# An antibody Fv against an Rrf2 family regulator

The target is an Rrf2 family transcriptional regulator from an uncultured Marvinbryantia sp.

Target sequence: MKVGTQFSIAVHAMLMVAYFPEVKITSEVVAQSVGCNPVIIRNAFAKLKRANLLLTKSGKGKTELARSADEISLWDIYSAIEGPDAEFIFKIHTGTSGICPVGSQICDILREHLTTAANAMKNELSAIKLSDLKNELNHKKPEK

Starting Fv, numbered sequentially along each chain: VH: QVQLVQSGAEVKKPGASVKVSCKASGYTFTGFDISWVRQAPGQGLEWMGVIDPDGDASYAQKLQGRVTMTTDTSTSTAYMELRSLRSDDTAVYYCARVLPFLYDVWGQGTTVTVSS VL: DIQMTQSPSSLSASVGDRVTITCRASEDIEILLSWYQQKPGKAPKLLIYAVDDLQTGVPSRFSGSGSGTDFTLTISSLQPEDFATYYCQQLKRGGTFGQGTKLEIK

All structures and changes in binding described here are computed predictions, not measurements.

## The VL contacts and CDR-H2

The first design makes the swap VL E30Q in CDR-L1, where the glutamate grazes target Y19 and N138. Carrying it, the binder is predicted to interact more weakly than the starting baseline. No reliable pose emerges, and such faint original contacts do not explain the loss.

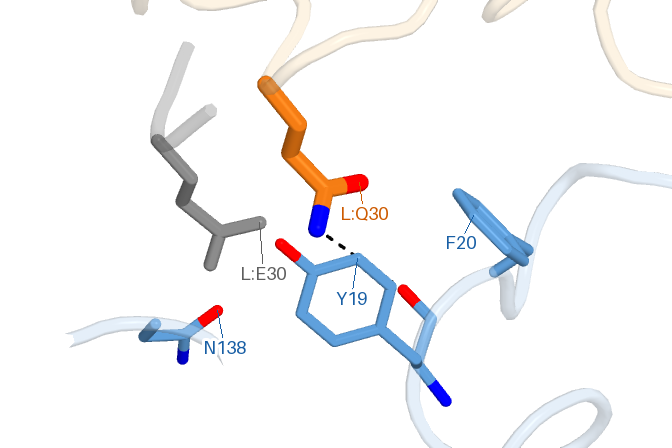
VL E30Q near target Y19, F20 and N138, with the old side chain gray, the new one orange and target residues blue. In every panel, a dashed line is a polar contact in that particular model; the text follows the consensus of the predictions, so the two can differ.

VH D54E/VL E30G changes that same glutamate along with a CDR-H2 aspartate that forms a salt bridge to target K24. The pair roughly matches the baseline in predicted binding and is not kept. E54 preserves the bridge, G30 still skims Y19 and N138, and VL I31 gains a backbone hydrogen bond to target Y19. A charge at VL 30 therefore seems dispensable.

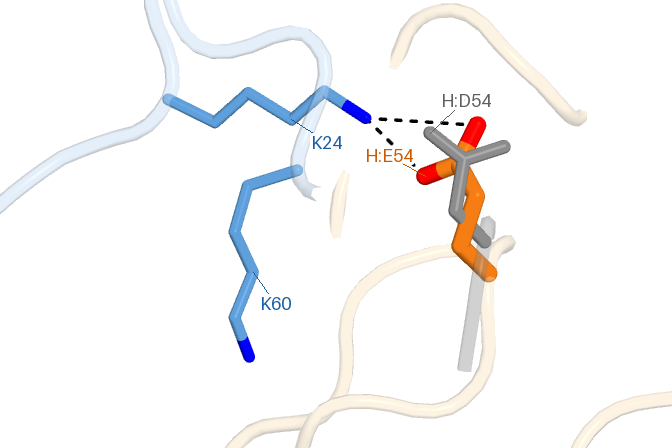
VH D54E beside target K24 and K60.

VL A50S adds a hydroxyl to a CDR-L2 residue in faint contact with target K141. In this binder, the swap leaves predicted binding about the same, and the baseline stands. The serine brushes target K140 instead, probably too lightly to matter.

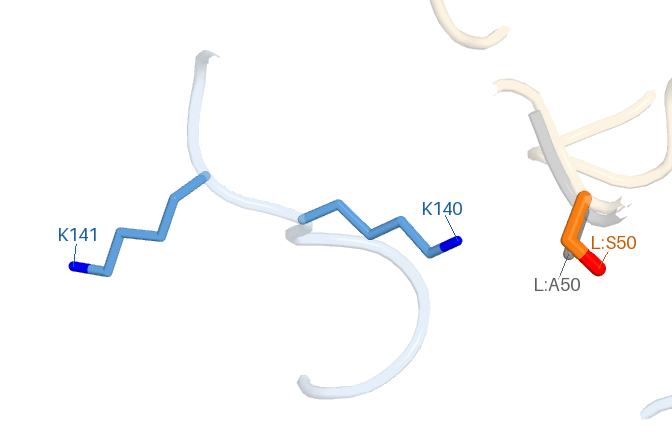
VL A50S near target K140 and K141.

## CDR-H3 and the surrounding loops

VH F101W enlarges a CDR-H3 ring that rests against target F20. With it, the modelled interaction is stronger, and this design becomes the baseline. The tryptophan packs against M16 and S33, both in target helices, so its broader ring plausibly covers surface that phenylalanine reaches less well.

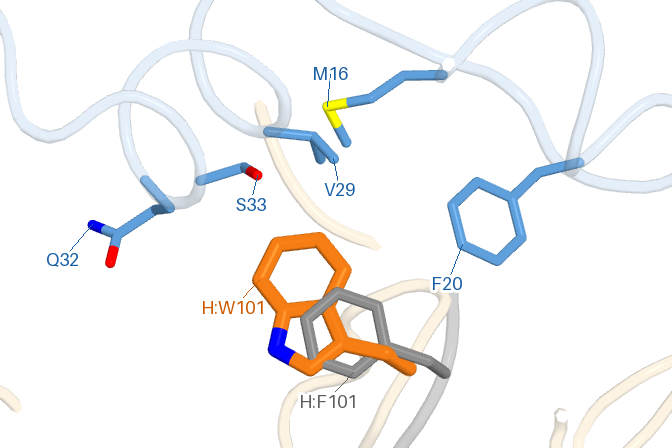
VH F101W among target M16, F20, V29, Q32 and S33.

VH G31D/VL K92N replaces a CDR-H1 glycine whose backbone hydrogen-bonds to target T26, and a CDR-L3 lysine that just reaches target E22. The pair falls far below the baseline in predicted binding and yields no dependable pose. Aspartate might disturb the glycine's backbone geometry or repel target E28, while asparagine removes a charge complementary to E22. Either swap could be responsible.

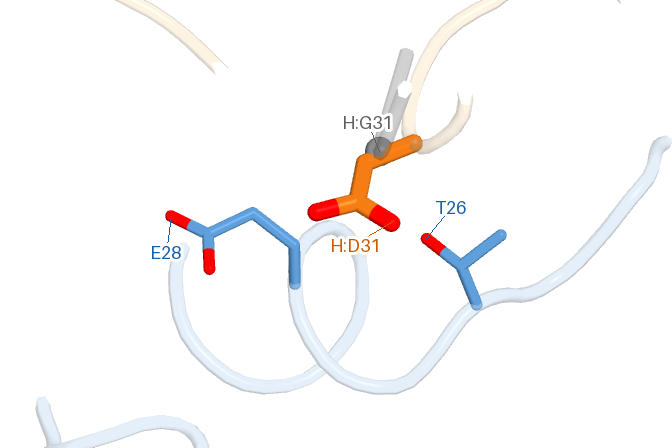
VH G31D near target T26 and E28.

VH W101P exchanges the ring lying on target M16 and S33 for proline. The swap sharply reduces predicted binding, and the complex cannot be modelled with confidence. Proline likely gives up the aromatic surface while also constraining the loop's backbone.

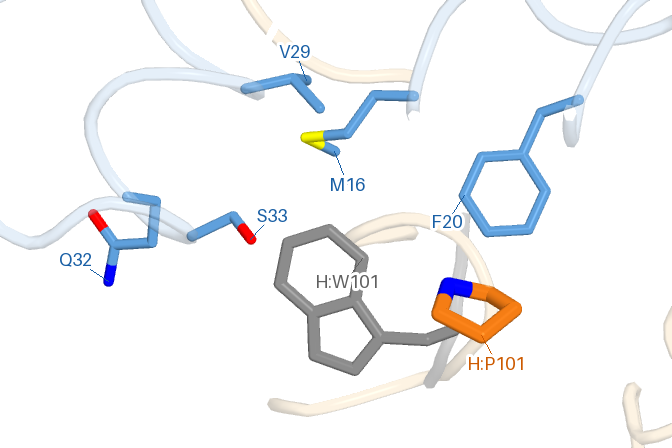
VH W101P with target M16, F20, V29, Q32 and S33.

VL L32F alters the CDR-L1 leucine that packs against target F20. The resulting binder is expected to interact more weakly than the baseline. Phenylalanine contacts both Y19 and F20, so lost contact is not the explanation; a rigid ring may simply fit less comfortably than leucine.

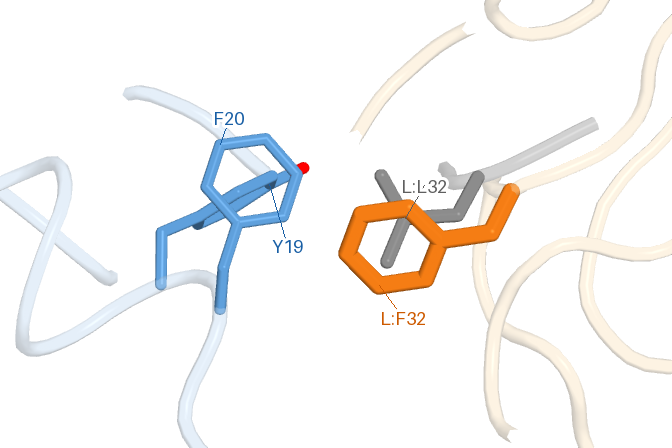
VL L32F against target Y19 and F20.

VH R97T/VL L32V shortens that leucine and a CDR-H3 arginine now only grazing target Q32. This combination greatly underperforms the baseline in the prediction, with no credible pose. Valine may fall short of F20, or the arginine may support its own loop, but the two effects cannot be separated.

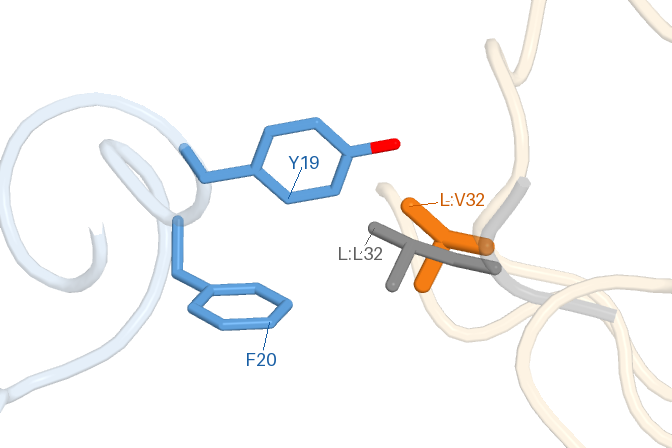
VL L32V, laid onto the earlier design's pose, beside target Y19 and F20.

## CDR-H2 and CDR-L2

VH P53T/VL A50S combines a swap at a CDR-H2 proline, which has no steady target contact, with one at the alanine skimming target K141. Together they boost predicted binding, and both enter the baseline. T53 lightly touches target T26, S50 makes no lasting contact, and VH P100 loses its packing on target V23. These contacts do not account for the gain. The earlier neutral result for A50S hints that replacing the proline matters, but P53T is never tested alone.

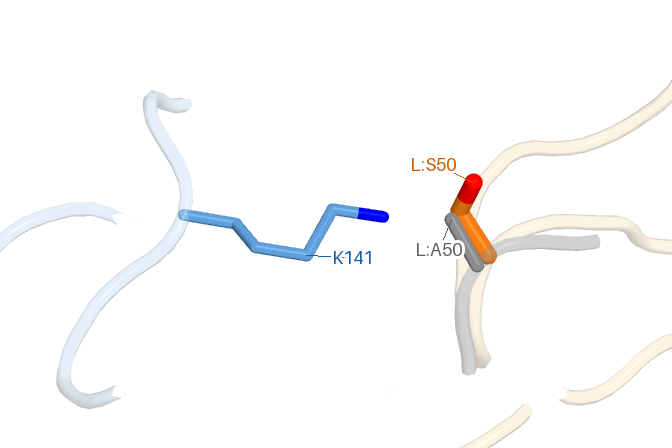
VL A50S near target K141.

## CDR-H3 and CDR-H1

VH P100I replaces the CDR-H3 proline that sits against target F20 and V29. Carrying isoleucine, the binder forms a weaker predicted interaction than the baseline. The new side chain keeps both contacts and adds target V23 and I25, so wider contact is no guarantee of improvement. Proline may be valuable for holding the loop in shape.

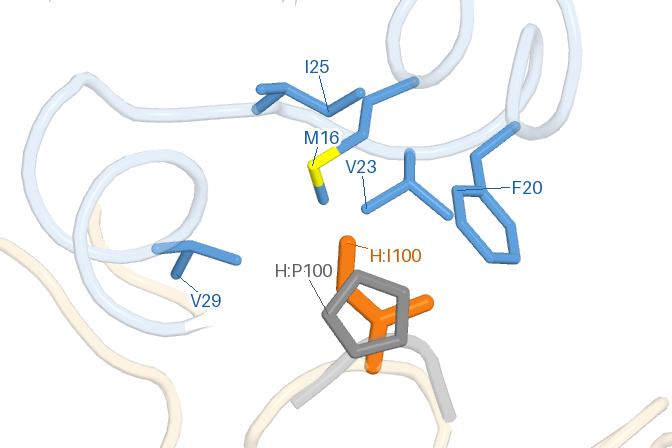
VH P100I among target M16, F20, V23, I25 and V29.

VH F32L/W101I makes two aromatic residues aliphatic. F32, in CDR-H1, lies along target E28, V29 and Q32, while W101 now covers target M16, F20 and S33. Predicted binding is far poorer than the baseline's, and no pose is trustworthy. Smaller, branched side chains probably cannot replace the flat packing surfaces, though each swap's share is unknown.

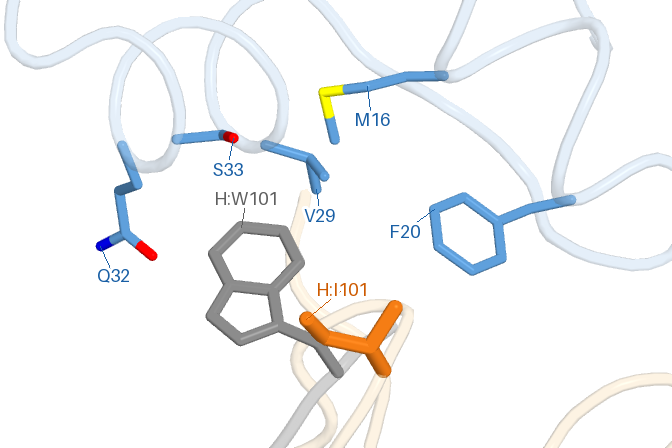
VH W101I with target M16, F20, V29, Q32 and S33.

VH F32I/P100M changes the same phenylalanine and the proline on target F20 and V29. In this binder, the pair greatly reduces computed binding and leaves the pose unresolved. Both old residues meet V29, so replacing them together may undo the fit around that helix despite preserving hydrophobicity.

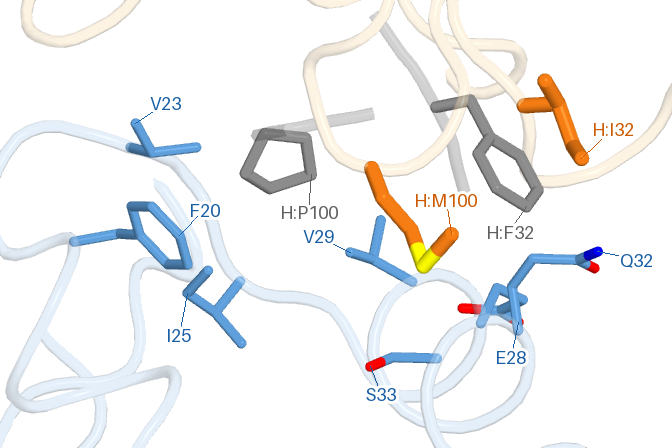
VH F32I/P100M near target F20, V23, I25, E28, V29, Q32 and S33.

VH W101F restores the original ring at the position spanning target M16, F20 and S33. The modelled interaction is weaker than the baseline's. Phenylalanine retains only F20, and although VH P100 picks up target V23 and I25, this apparently does not make up for losing M16 and S33.

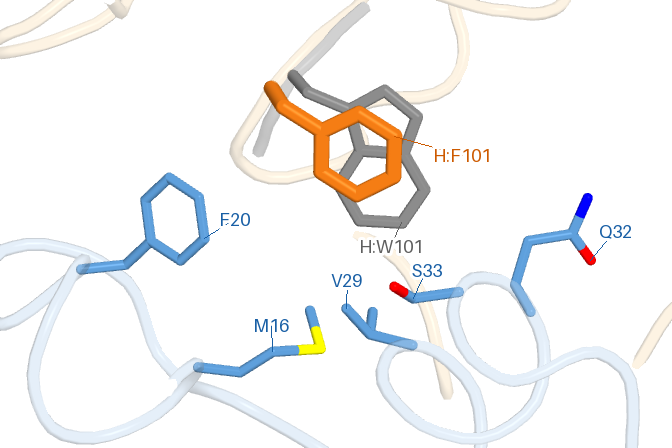
VH W101F among target M16, F20, V29, Q32 and S33.

VH D54V/P100Y replaces the aspartate that bridges to target K24 and packs against K60, together with the proline on target F20 and V29. The pair lands far behind the baseline in predicted binding, without a convincing pose. Valine cannot form a salt bridge, and tyrosine may crowd or reshape CDR-H3; either or both could matter.

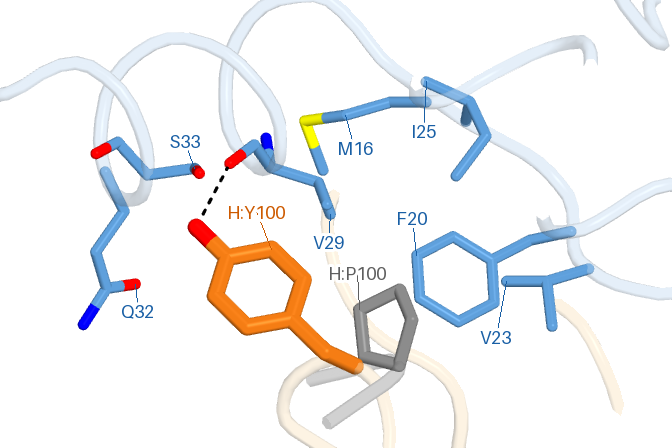
VH P100Y near target F20, V23, I25 and V29.

VH D33Y changes a CDR-H1 aspartate that has no consistent contact with the target. The swap boosts predicted binding and joins the baseline. Tyrosine packs against target V23 and K24 and hydrogen-bonds to the K24 backbone. Its length and mixed character seem to suit this loop, offering a ring for nonpolar carbons and a hydroxyl for the main chain.

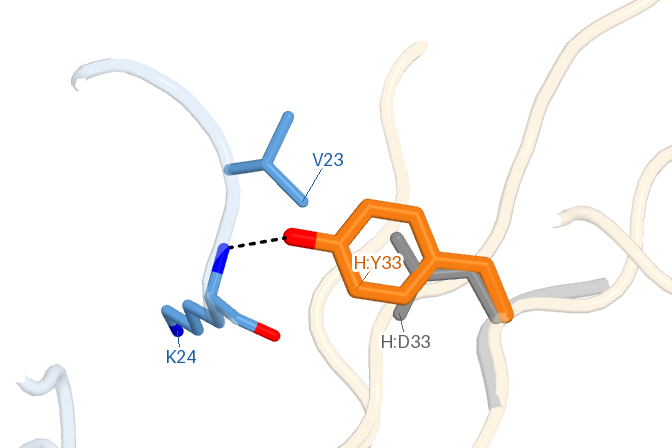
VH D33Y beside target V23 and K24.

VH W101F is tried on this baseline, where tryptophan contacts target M16, F20, Q32 and S33. Carrying it, the binder is predicted to interact more weakly. Phenylalanine holds F20 and S33 but misses M16 and Q32. Elsewhere, VH L99 gains target V29, VL L32 gains Y19, and VL D52 leaves K141 for a salt bridge with K140. These shifts apparently cannot replace the larger ring's reach.

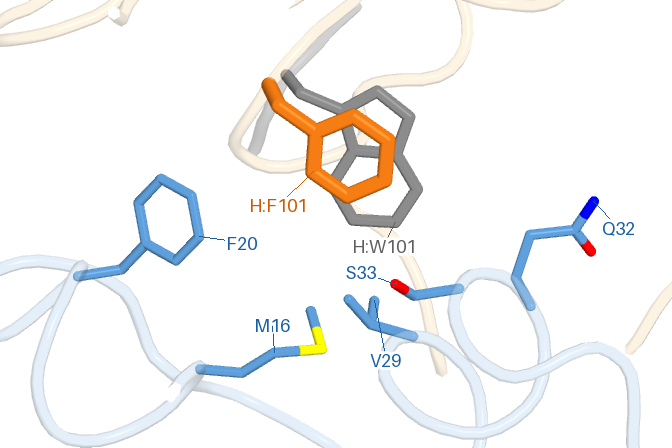
VH W101F with target M16, F20, V29, Q32 and S33.

## What the target wants

The best design carries VH D33Y/P53T/F101W and VL A50S. Its predicted binding is far better than that of the starting Fv, and its interface is modelled with moderate confidence.

Final sequence: VH: QVQLVQSGAEVKKPGASVKVSCKASGYTFTGFYISWVRQAPGQGLEWMGVIDTDGDASYAQKLQGRVTMTTDTSTSTAYMELRSLRSDDTAVYYCARVLPWLYDVWGQGTTVTVSS VL: DIQMTQSPSSLSASVGDRVTITCRASEDIEILLSWYQQKPGKAPKLLIYSVDDLQTGVPSRFSGSGSGTDFTLTISSLQPEDFATYYCQQLKRGGTFGQGTKLEIK

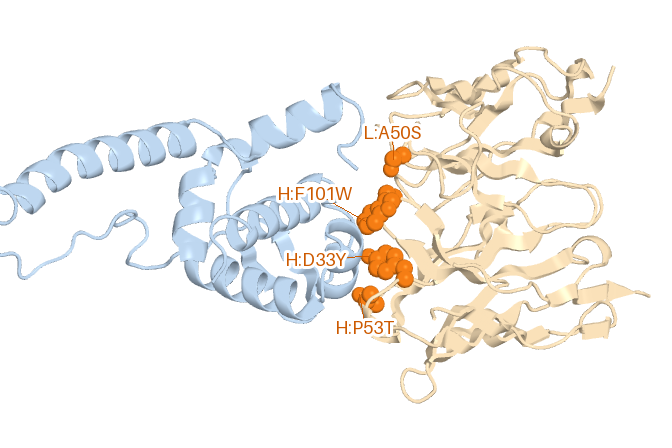
The whole final complex, with the target pale blue, the binder pale orange and side chains that differ from the start as orange spheres.

The predictions favor tryptophan at VH 101, spanning target M16, F20, Q32 and S33, and tyrosine at VH 33, against the target's V23–K24 loop. They prefer proline at VH 100 and leucine at VL 32 beside target F20. Evidence from paired swaps alone also supports VH F32 along the target's E28–Q32 helix, VH G31 at target T26, and VH T53 together with VL S50.

Around this core, the model places acidic side chains opposite lysines: VH D52, D54 and D56 meet target K24, the latter two also reach K60, and VL D52 pairs with target K141. Of these, only D54 is varied, and glutamate appears tolerated there.

The predictions argue against shrinking VH 101, replacing VH P100 with a larger hydrophobic residue, or introducing phenylalanine at VL 32 or glutamine at VL 30. Added bulk is favored at VH 33 and 101, but beside F20 at VH 100 and VL 32 it brings more contacts and weaker predicted binding.